# Design review: a minibinder against glycine cleavage system H protein

The starting design is a helical minibinder of 66 residues, whose second and third helices lie against the glycine cleavage system H protein of *Anaeromyxobacter dehalogenans*. All structures and binding effects described here are computed, not measured.

Target sequence: MEIPEDLRYTREHEWARRKGSAIVVGITDFAQQQLGDVVYVELPDVGDPVKKGESFGVVESTKAVSELFAPISGKVIEVNDPLSDAPETINEDPYEEGWMITIEPSDPKDLEALMDAAAYKAFVEEQE

Starting binder: GERERLVRRAKADLEREFGPEFERIKSDPSVTGAEKRRFYKKAYHALRGRYPHEVFVEFMLWLLAQ

Backbone model:
Amino acid sequence: MEIPEDLRYTREHEWARRKGSAIVVGITDFAQQQLGDVVYVELPDVGDPVKKGESFGVVESTKAVSELFAPISGKVIEVNDPLSDAPETINEDPYEEGWMITIEPSDPKDLEALMDAAAYKAFVEEQE
Amino acid sequence: GERERLVRRAKADLEREFGPEFERIKSDPSVTGAEKRRFYKKAYHALRGRYPHEVFVEFMLWLLAQ
């Protein structure tokens, strides 16, 4: 299970990466392992508002359907459109090609409230 | 068997309900990625829940391969 040191994490297993003034979002290696093979992903449109802790999308796998929760509030400025045609990219490369949306945050400091890698690792281990 | 029959029904349901739009998505080079996403979203929500989960997953894999 891979947990990159430079990311921030939610209790719902989303990751957040700083990219300039924007925040890139996806799901963790742990999450994709728990889901199994992803067959459908539903993402918002560019321009849509997102609110911390509320659903921004859906993922369905061979084993489960799960909502995707926004790690921070803001506006969607980029969507990984290719995932619609190749949702298995989420399983194959969750931290790079498997990114989902980019958010222009309402408050850039909101990222600092999320779990770091050590906290997320402890959180995942506590659930097992 | 029953699963194969239901997968064929799902494909037929897609063609009956979304045939012209599906053909445009497949064949029109002017279709954007965002338009494709909206189509898959409509088809997913219209058809999800009509079939056993394993049937729907097999249908979705077929759809993605088109």

Helix 2 faces an acidic surface. Binder R37 forms salt bridges with target D45 and D81 and hydrogen bonds to the backbone of target L43 and P44. Binder K41 and H45 meet target E42, while binder Y44 and R48 meet target E60. On helix 3, binder H53 also bonds to target E60, and binder V57, M60, L61 and L64 cover a more hydrophobic patch around target V39, Y40 and P87.

Each variant is made from, and compared with, the best design so far, called the parent. Mutations always refer to the binder.

## 1. R38→H/Y40→K/G49→A/Y51→F

For the R38→H/Y40→K/G49→A/Y51→F variant, the interface is predicted to bind far better. Binder H38 hydrogen bonds to target D45, where the arginine had no steady partner. Binder K40 rests on target S84 as the tyrosine did, and adds a bond to its backbone and a salt bridge with target D85. Binder positions 49 and 51 stay off the target.

The new polar pairings plausibly outweigh a lost salt bridge between binder K41 and target E42, though no mutation is tested alone. This variant becomes the parent.

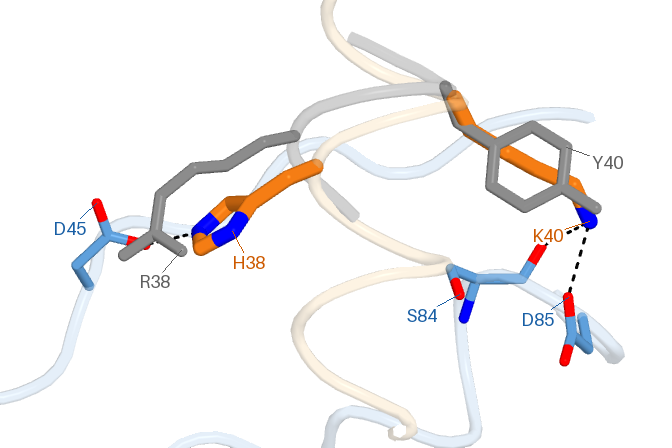
Y40→K and R38→H beside target D45, S84 and D85, with old side chains gray, new ones orange and target residues blue. Throughout, dashed lines are the polar contacts of just the one model drawn; the text counts only contacts that most of the models share.

## 2. A34→H/R37→I/Y44→E/L64→V

A34→H/R37→I/Y44→E/L64→V: a far worse predicted binder. The variant cannot be placed reliably on the target, so only the old contacts offer clues. Isoleucine cannot reproduce the hydrogen bonds and salt bridges of binder R37, and glutamate at binder position 44 would put a negative charge near target E60. The parent stays.

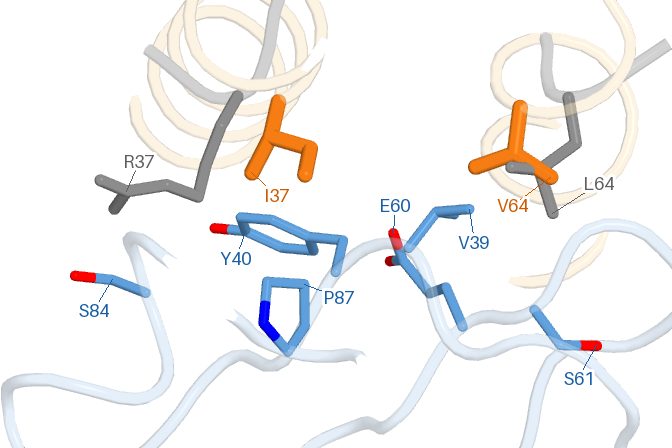
R37→I and L64→V, with the old binder laid onto the new pose, near target V39, Y40, E60 and P87.

## 3. H38→P/H45→W/F56→R

Introducing H38→P/H45→W/F56→R is expected to lower binding sharply. Binder W45 keeps the histidine's bond to target E42, and binder R56 gains a salt bridge with target E60. However, binder P38 loses target D45, and the nearby R37 and K40 lose some of their hold around target S84. Proline lacks a backbone NH and may distort this part of helix 2. The mutations are dropped.

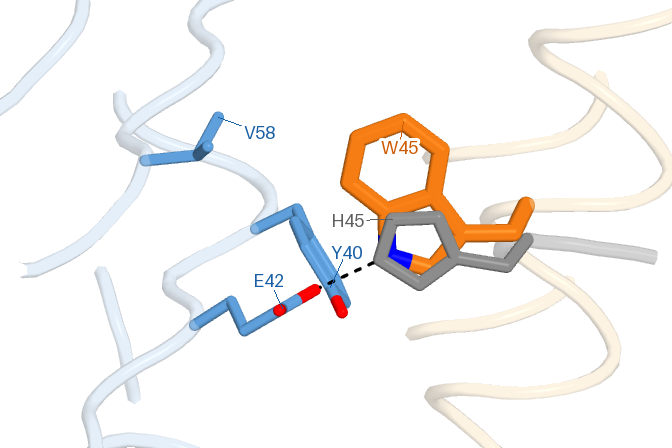
H45→W beside target Y40, E42 and V58.

## 4. A34→K/R37→F/R48→E

Upon A34→K/R37→F/R48→E, the modelled complex forms far less readily, and no dependable pose emerges. Phenylalanine removes the charge that binder R37 offered target D45 and D81, while glutamate reverses the charge that binder R48 offered target E60. Both seem poorly matched to an acidic surface, and the parent is kept.

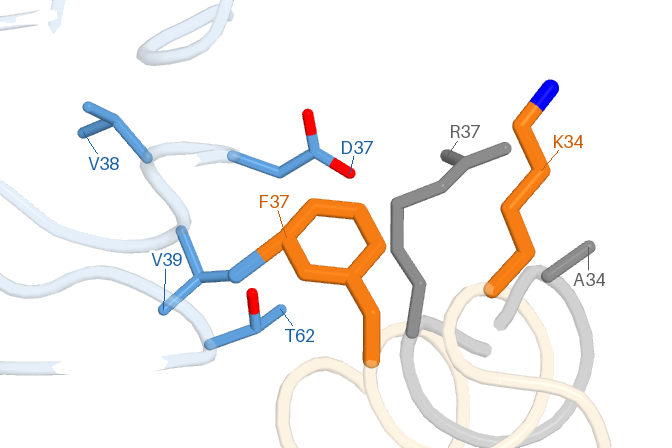
R37→F and A34→K, with the old binder overlaid on the new pose, near target D37, V38, V39 and T62.

## 5. A34→Y/K41→N/F56→N

For the A34→Y/K41→N/F56→N variant, computed binding is far worse, with the binder's placement uncertain. Binder A34 and F56 only grazed the target, whereas binder K41 lay against target E42. A short, neutral asparagine may serve that glutamate poorly, although the other mutations could contribute. The parent is unchanged.

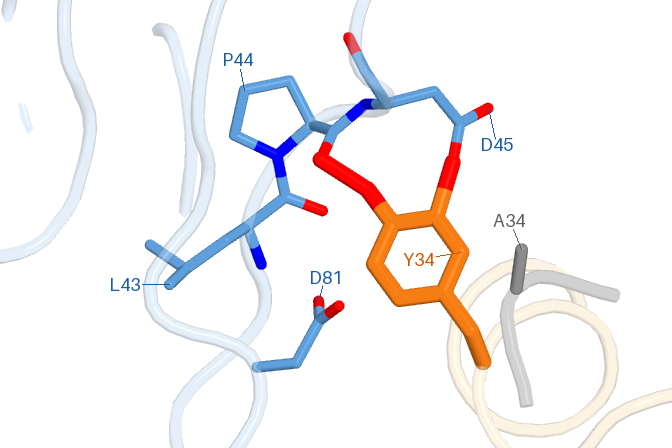
A34→Y, with the old binder laid onto the new pose, beside target L43, P44, D45 and D81.

## 6. A34→K/F56→M/L64→N

A34→K/F56→M/L64→N: a better binder, by prediction. Binder L64 lay against target V39, D85 and P87; the asparagine keeps the P87 contact and hydrogen bonds to the V39 backbone. Binder K34 only brushes target D45 and D81, though its charge suits them, and binder M56 has no lasting contact. Either the backbone bond or the added charge could explain the gain. All three mutations pass into the new parent.

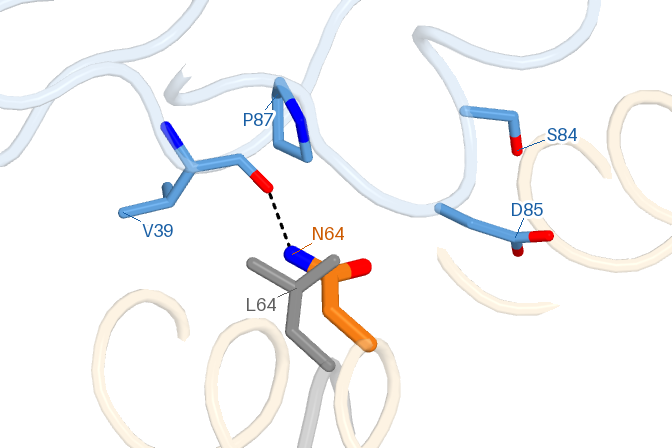
L64→N beside target V39, S84, D85 and P87.

## 7. R37→W/K41→F/R48→K

Introducing R37→W/K41→F/R48→K is predicted to lower binding greatly, leaving no trustworthy pose. Binder R48 only skims target V65 in this parent, and lysine preserves its charge. The likelier cost is replacing binder R37 and K41 with neutral rings opposite target E42, D45 and D81. The parent stands.

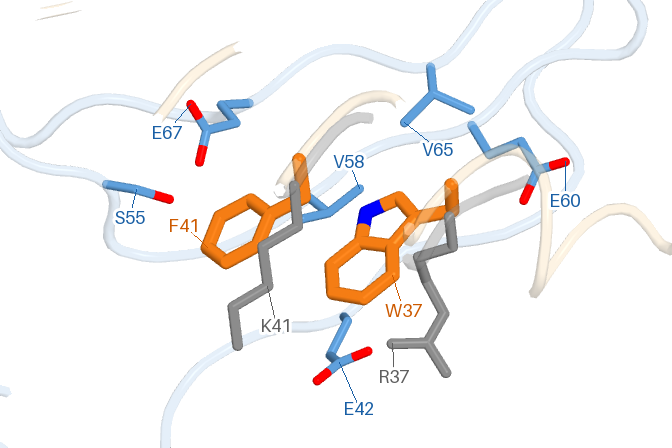
R37→W and K41→F, with the old binder overlaid on the new pose, near target E42, V58, E60 and E67.

## 8. Y44→M/H53→Y/N64→L

Upon Y44→M/H53→Y/N64→L, the complex is expected to form about as readily. Binder M44 still touches target Y40, but both it and binder Y53 give up the earlier hydrogen bonds to target E60. The new tyrosine bonds to the backbone of target S61 and A64 and lies along target K63, A64 and V65.

Binder L64 trades the backbone bond for its original packing, and binder R48 gains a salt bridge with target E42. Gains and losses appear to cancel, and the parent is retained.

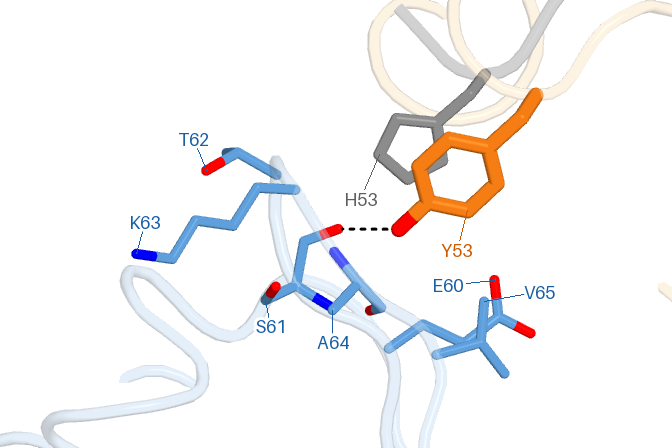
H53→Y beside target E60 through V65.

## 9. Y44→A/V57→Y

For the Y44→A/V57→Y variant, the interface is predicted to bind far worse, and its geometry is unresolved. Alanine removes the ring of binder Y44 from target Y40 and its hydroxyl from target E60. Tyrosine may also be too large for the place binder V57 occupies against target V39 and T62. Neither mutation is kept.

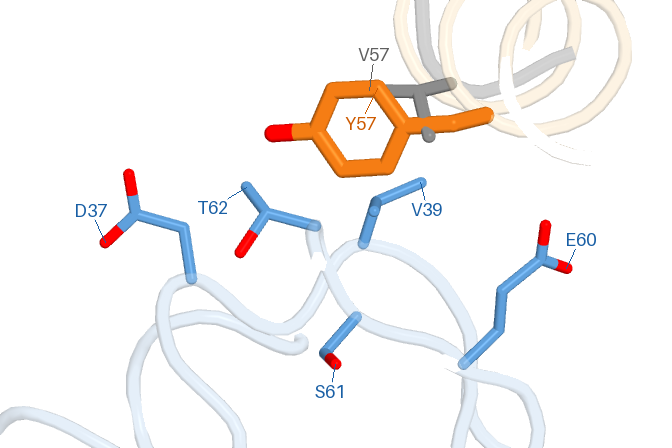
V57→Y beside target D37, V39, E60 and T62.

## 10. R37→Q/H45→L

R37→Q/H45→L: a much weaker computed binder, with no reliable pose. Glutamine can donate hydrogen bonds, but it is shorter than arginine and cannot form salt bridges with target D45 and D81. Leucine cannot replace the hydrogen bond from binder H45 to target E42. Either loss could be responsible, and the parent stays.

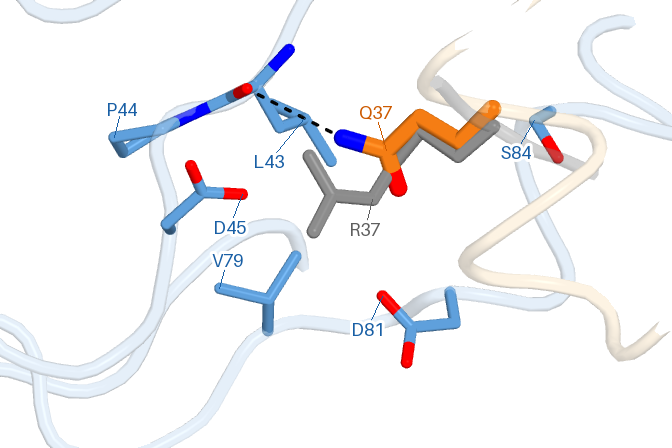
R37→Q beside target L43, P44, D45 and D81.

## 11. K34→R/K40→F/H45→E/L61→R

Introducing K34→R/K40→F/H45→E/L61→R is expected to lower binding steeply. The binder finds no convincing position. Phenylalanine forfeits the polar links from binder K40 to target S84 and D85, and binder E45 would face the like charge of target E42. These look costlier than exchanging one base for another at binder position 34, while the effect of arginine beside target V39 is unknown. The variant is set aside.

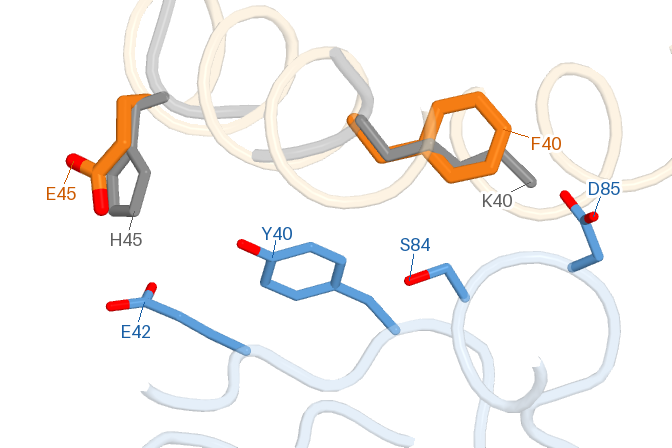
K40→F and H45→E beside target Y40, E42, S84 and D85.

## 12. K34→N/K41→Y/H45→K/H53→N

Upon K34→N/K41→Y/H45→K/H53→N, the predicted complex forms far less readily and has no settled arrangement. Binder K41 and H45, the partners of target E42, change together. The smaller asparagine may also fail to span target E60 and the backbone of target S61 and T62 as binder H53 does. The parent carries on.

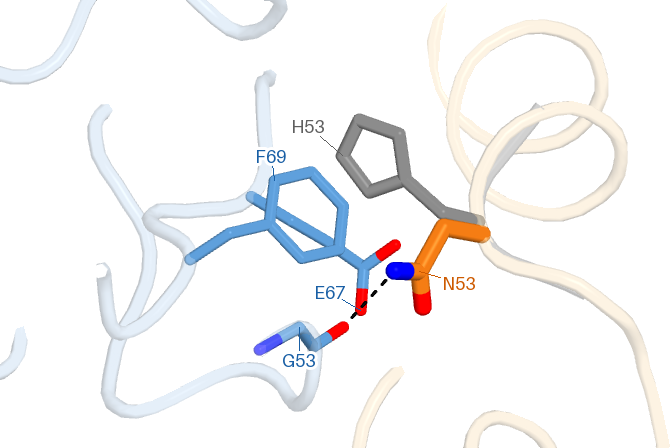
H53→N, with the old binder laid onto the new pose, near target G53, E67 and F69.

## 13. R37→W/R48→H/V57→N

For the R37→W/R48→H/V57→N variant, modelled binding is far worse and the pose is doubtful. Tryptophan cannot supply the salt bridges of binder R37, and asparagine at binder position 57 would set a polar amide against hydrophobic target V39. Binder R48 has little contact to lose, so it probably matters less. Nothing is carried forward.

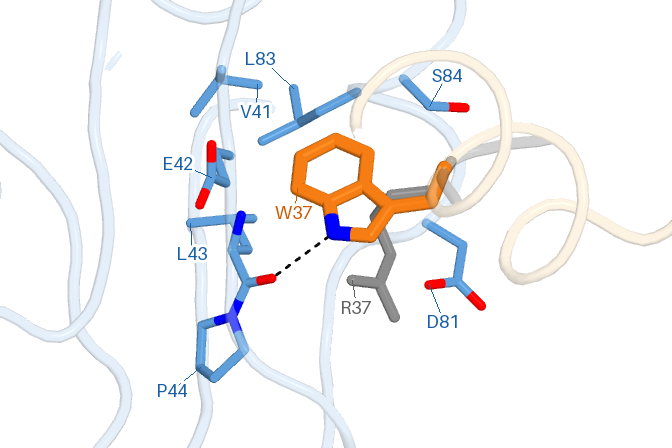
R37→W beside target L43, P44, D81 and S84.

## 14. Y44→R/H45→V/P52→G

Y44→R/H45→V/P52→G: a far worse binder in the prediction. Binder R44 stays against target Y40 and forms salt bridges with target E42 and E60, but binder V45 loses the histidine's hold on target E42. Binder position 52 remains off the target, although glycine could loosen the loop before binder H53, which loses its bond to the backbone of target S61. New salt bridges evidently do not guarantee a gain, and the parent is kept.

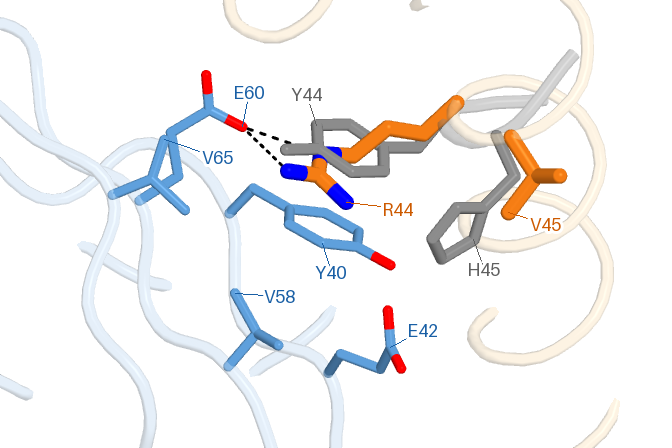
Y44→R and H45→V beside target Y40, E42 and E60.

## 15. R48→S/L61→K

Introducing R48→S/L61→K is predicted to raise binding slightly. Binder S48 gives up only a glancing contact with target V65. Binder K61 rests on target V39 as leucine did, presumably through the hydrocarbon part of its side chain. No new contact explains the small gain. This variant becomes the parent.

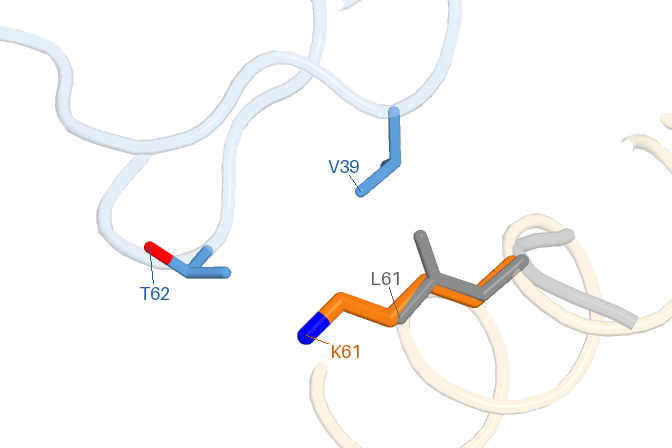
L61→K beside target V39 and T62.

## 16. G33→H/K40→R/V57→F/M60→R

Upon G33→H/K40→R/V57→F/M60→R, the complex is computed to form far less readily, with no clear pose. Binder F57 may crowd target V39 and T62, and binder R60 brings a charge to where methionine covered target V39 and Y40. The larger side chains at binder positions 33 and 40 could also disturb the fit near target S84. The parent is unchanged.

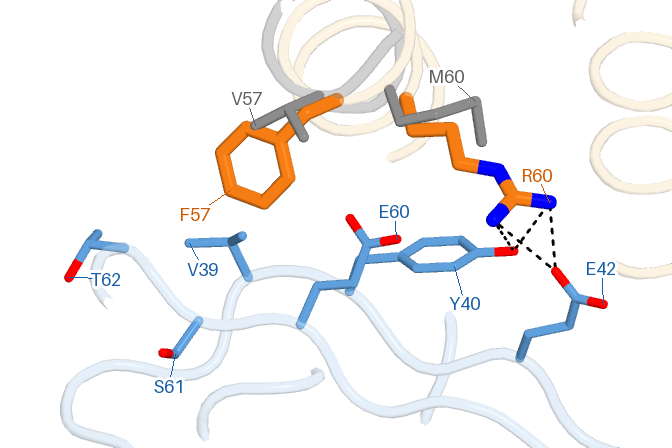
V57→F and M60→R, with the old binder overlaid on the new pose, near target V39, Y40, E60 and T62.

## 17. L14→F/I25→V/S27→T

For the L14→F/I25→V/S27→T variant, the interface is predicted to bind better. All three positions lie in binder helix 1 and make no steady contact with the target before or after, so contacts do not explain the result. Better packing within the binder is one possibility. The mutations are kept.

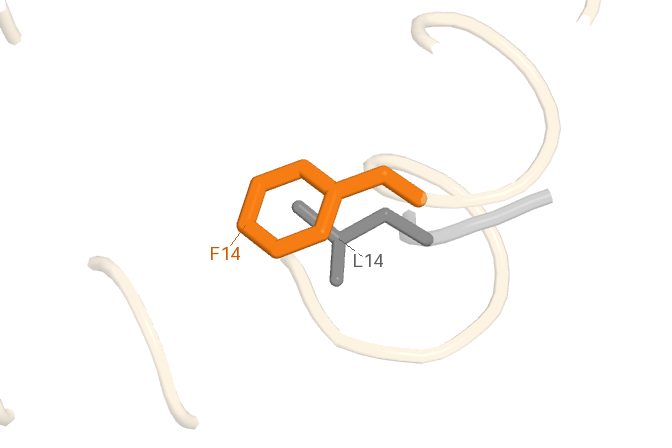
L14→F, with no target residue close enough to be drawn.

## The resulting design

Variant 17 is the best design overall and is predicted to bind far better than the start. It combines the mutations of variants 1, 6, 15 and 17.

Final binder: GERERLVRRAKADFEREFGPEFERVKTDPSVTGKEKRHFKKKAYHALSARFPHEVMVEFMKWLNAQ

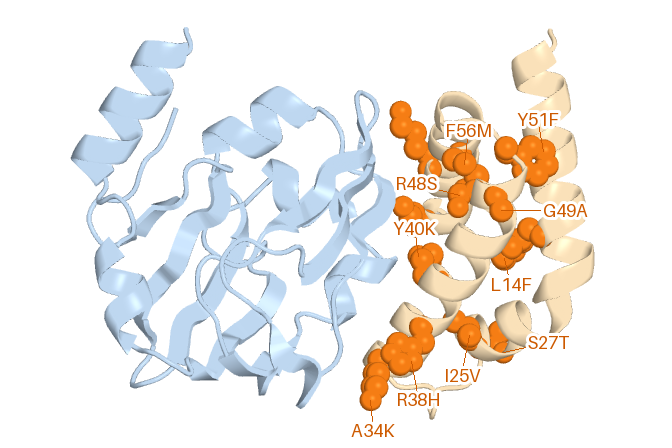
The whole final complex, with the target pale blue, the binder pale orange and side chains that differ from the start as orange spheres.

## What this target wants

The predictions favor bases and hydrogen bond donors along helix 2. Binder R37 appears central, joining target D45, D81 and the backbone of target L43 and P44. Every variant that replaces it loses a reliable pose, though always alongside other mutations. Binder H38 serves target D45, binder K40 serves target S84 and D85, and binder K41 and H45 share target E42.

Around target Y40 and E60, the predictions favor side chains that both pack and hydrogen bond, such as binder Y44 and H53. Methionine and tyrosine, respectively, are tolerated there in one combination. Near target V39, they favor a compact V57 and a nonpolar M60 on the binder. Binder position 61 accepts leucine or lysine, position 64 accepts leucine or asparagine, and position 48 does not need arginine.

The computed losses argue against removing the charge at binder position 37 or 41, placing acids opposite target E42 or E60, putting proline in helix 2, and making binder position 57 bulky or polar. Each of these cautions is inferred from variants with several mutations.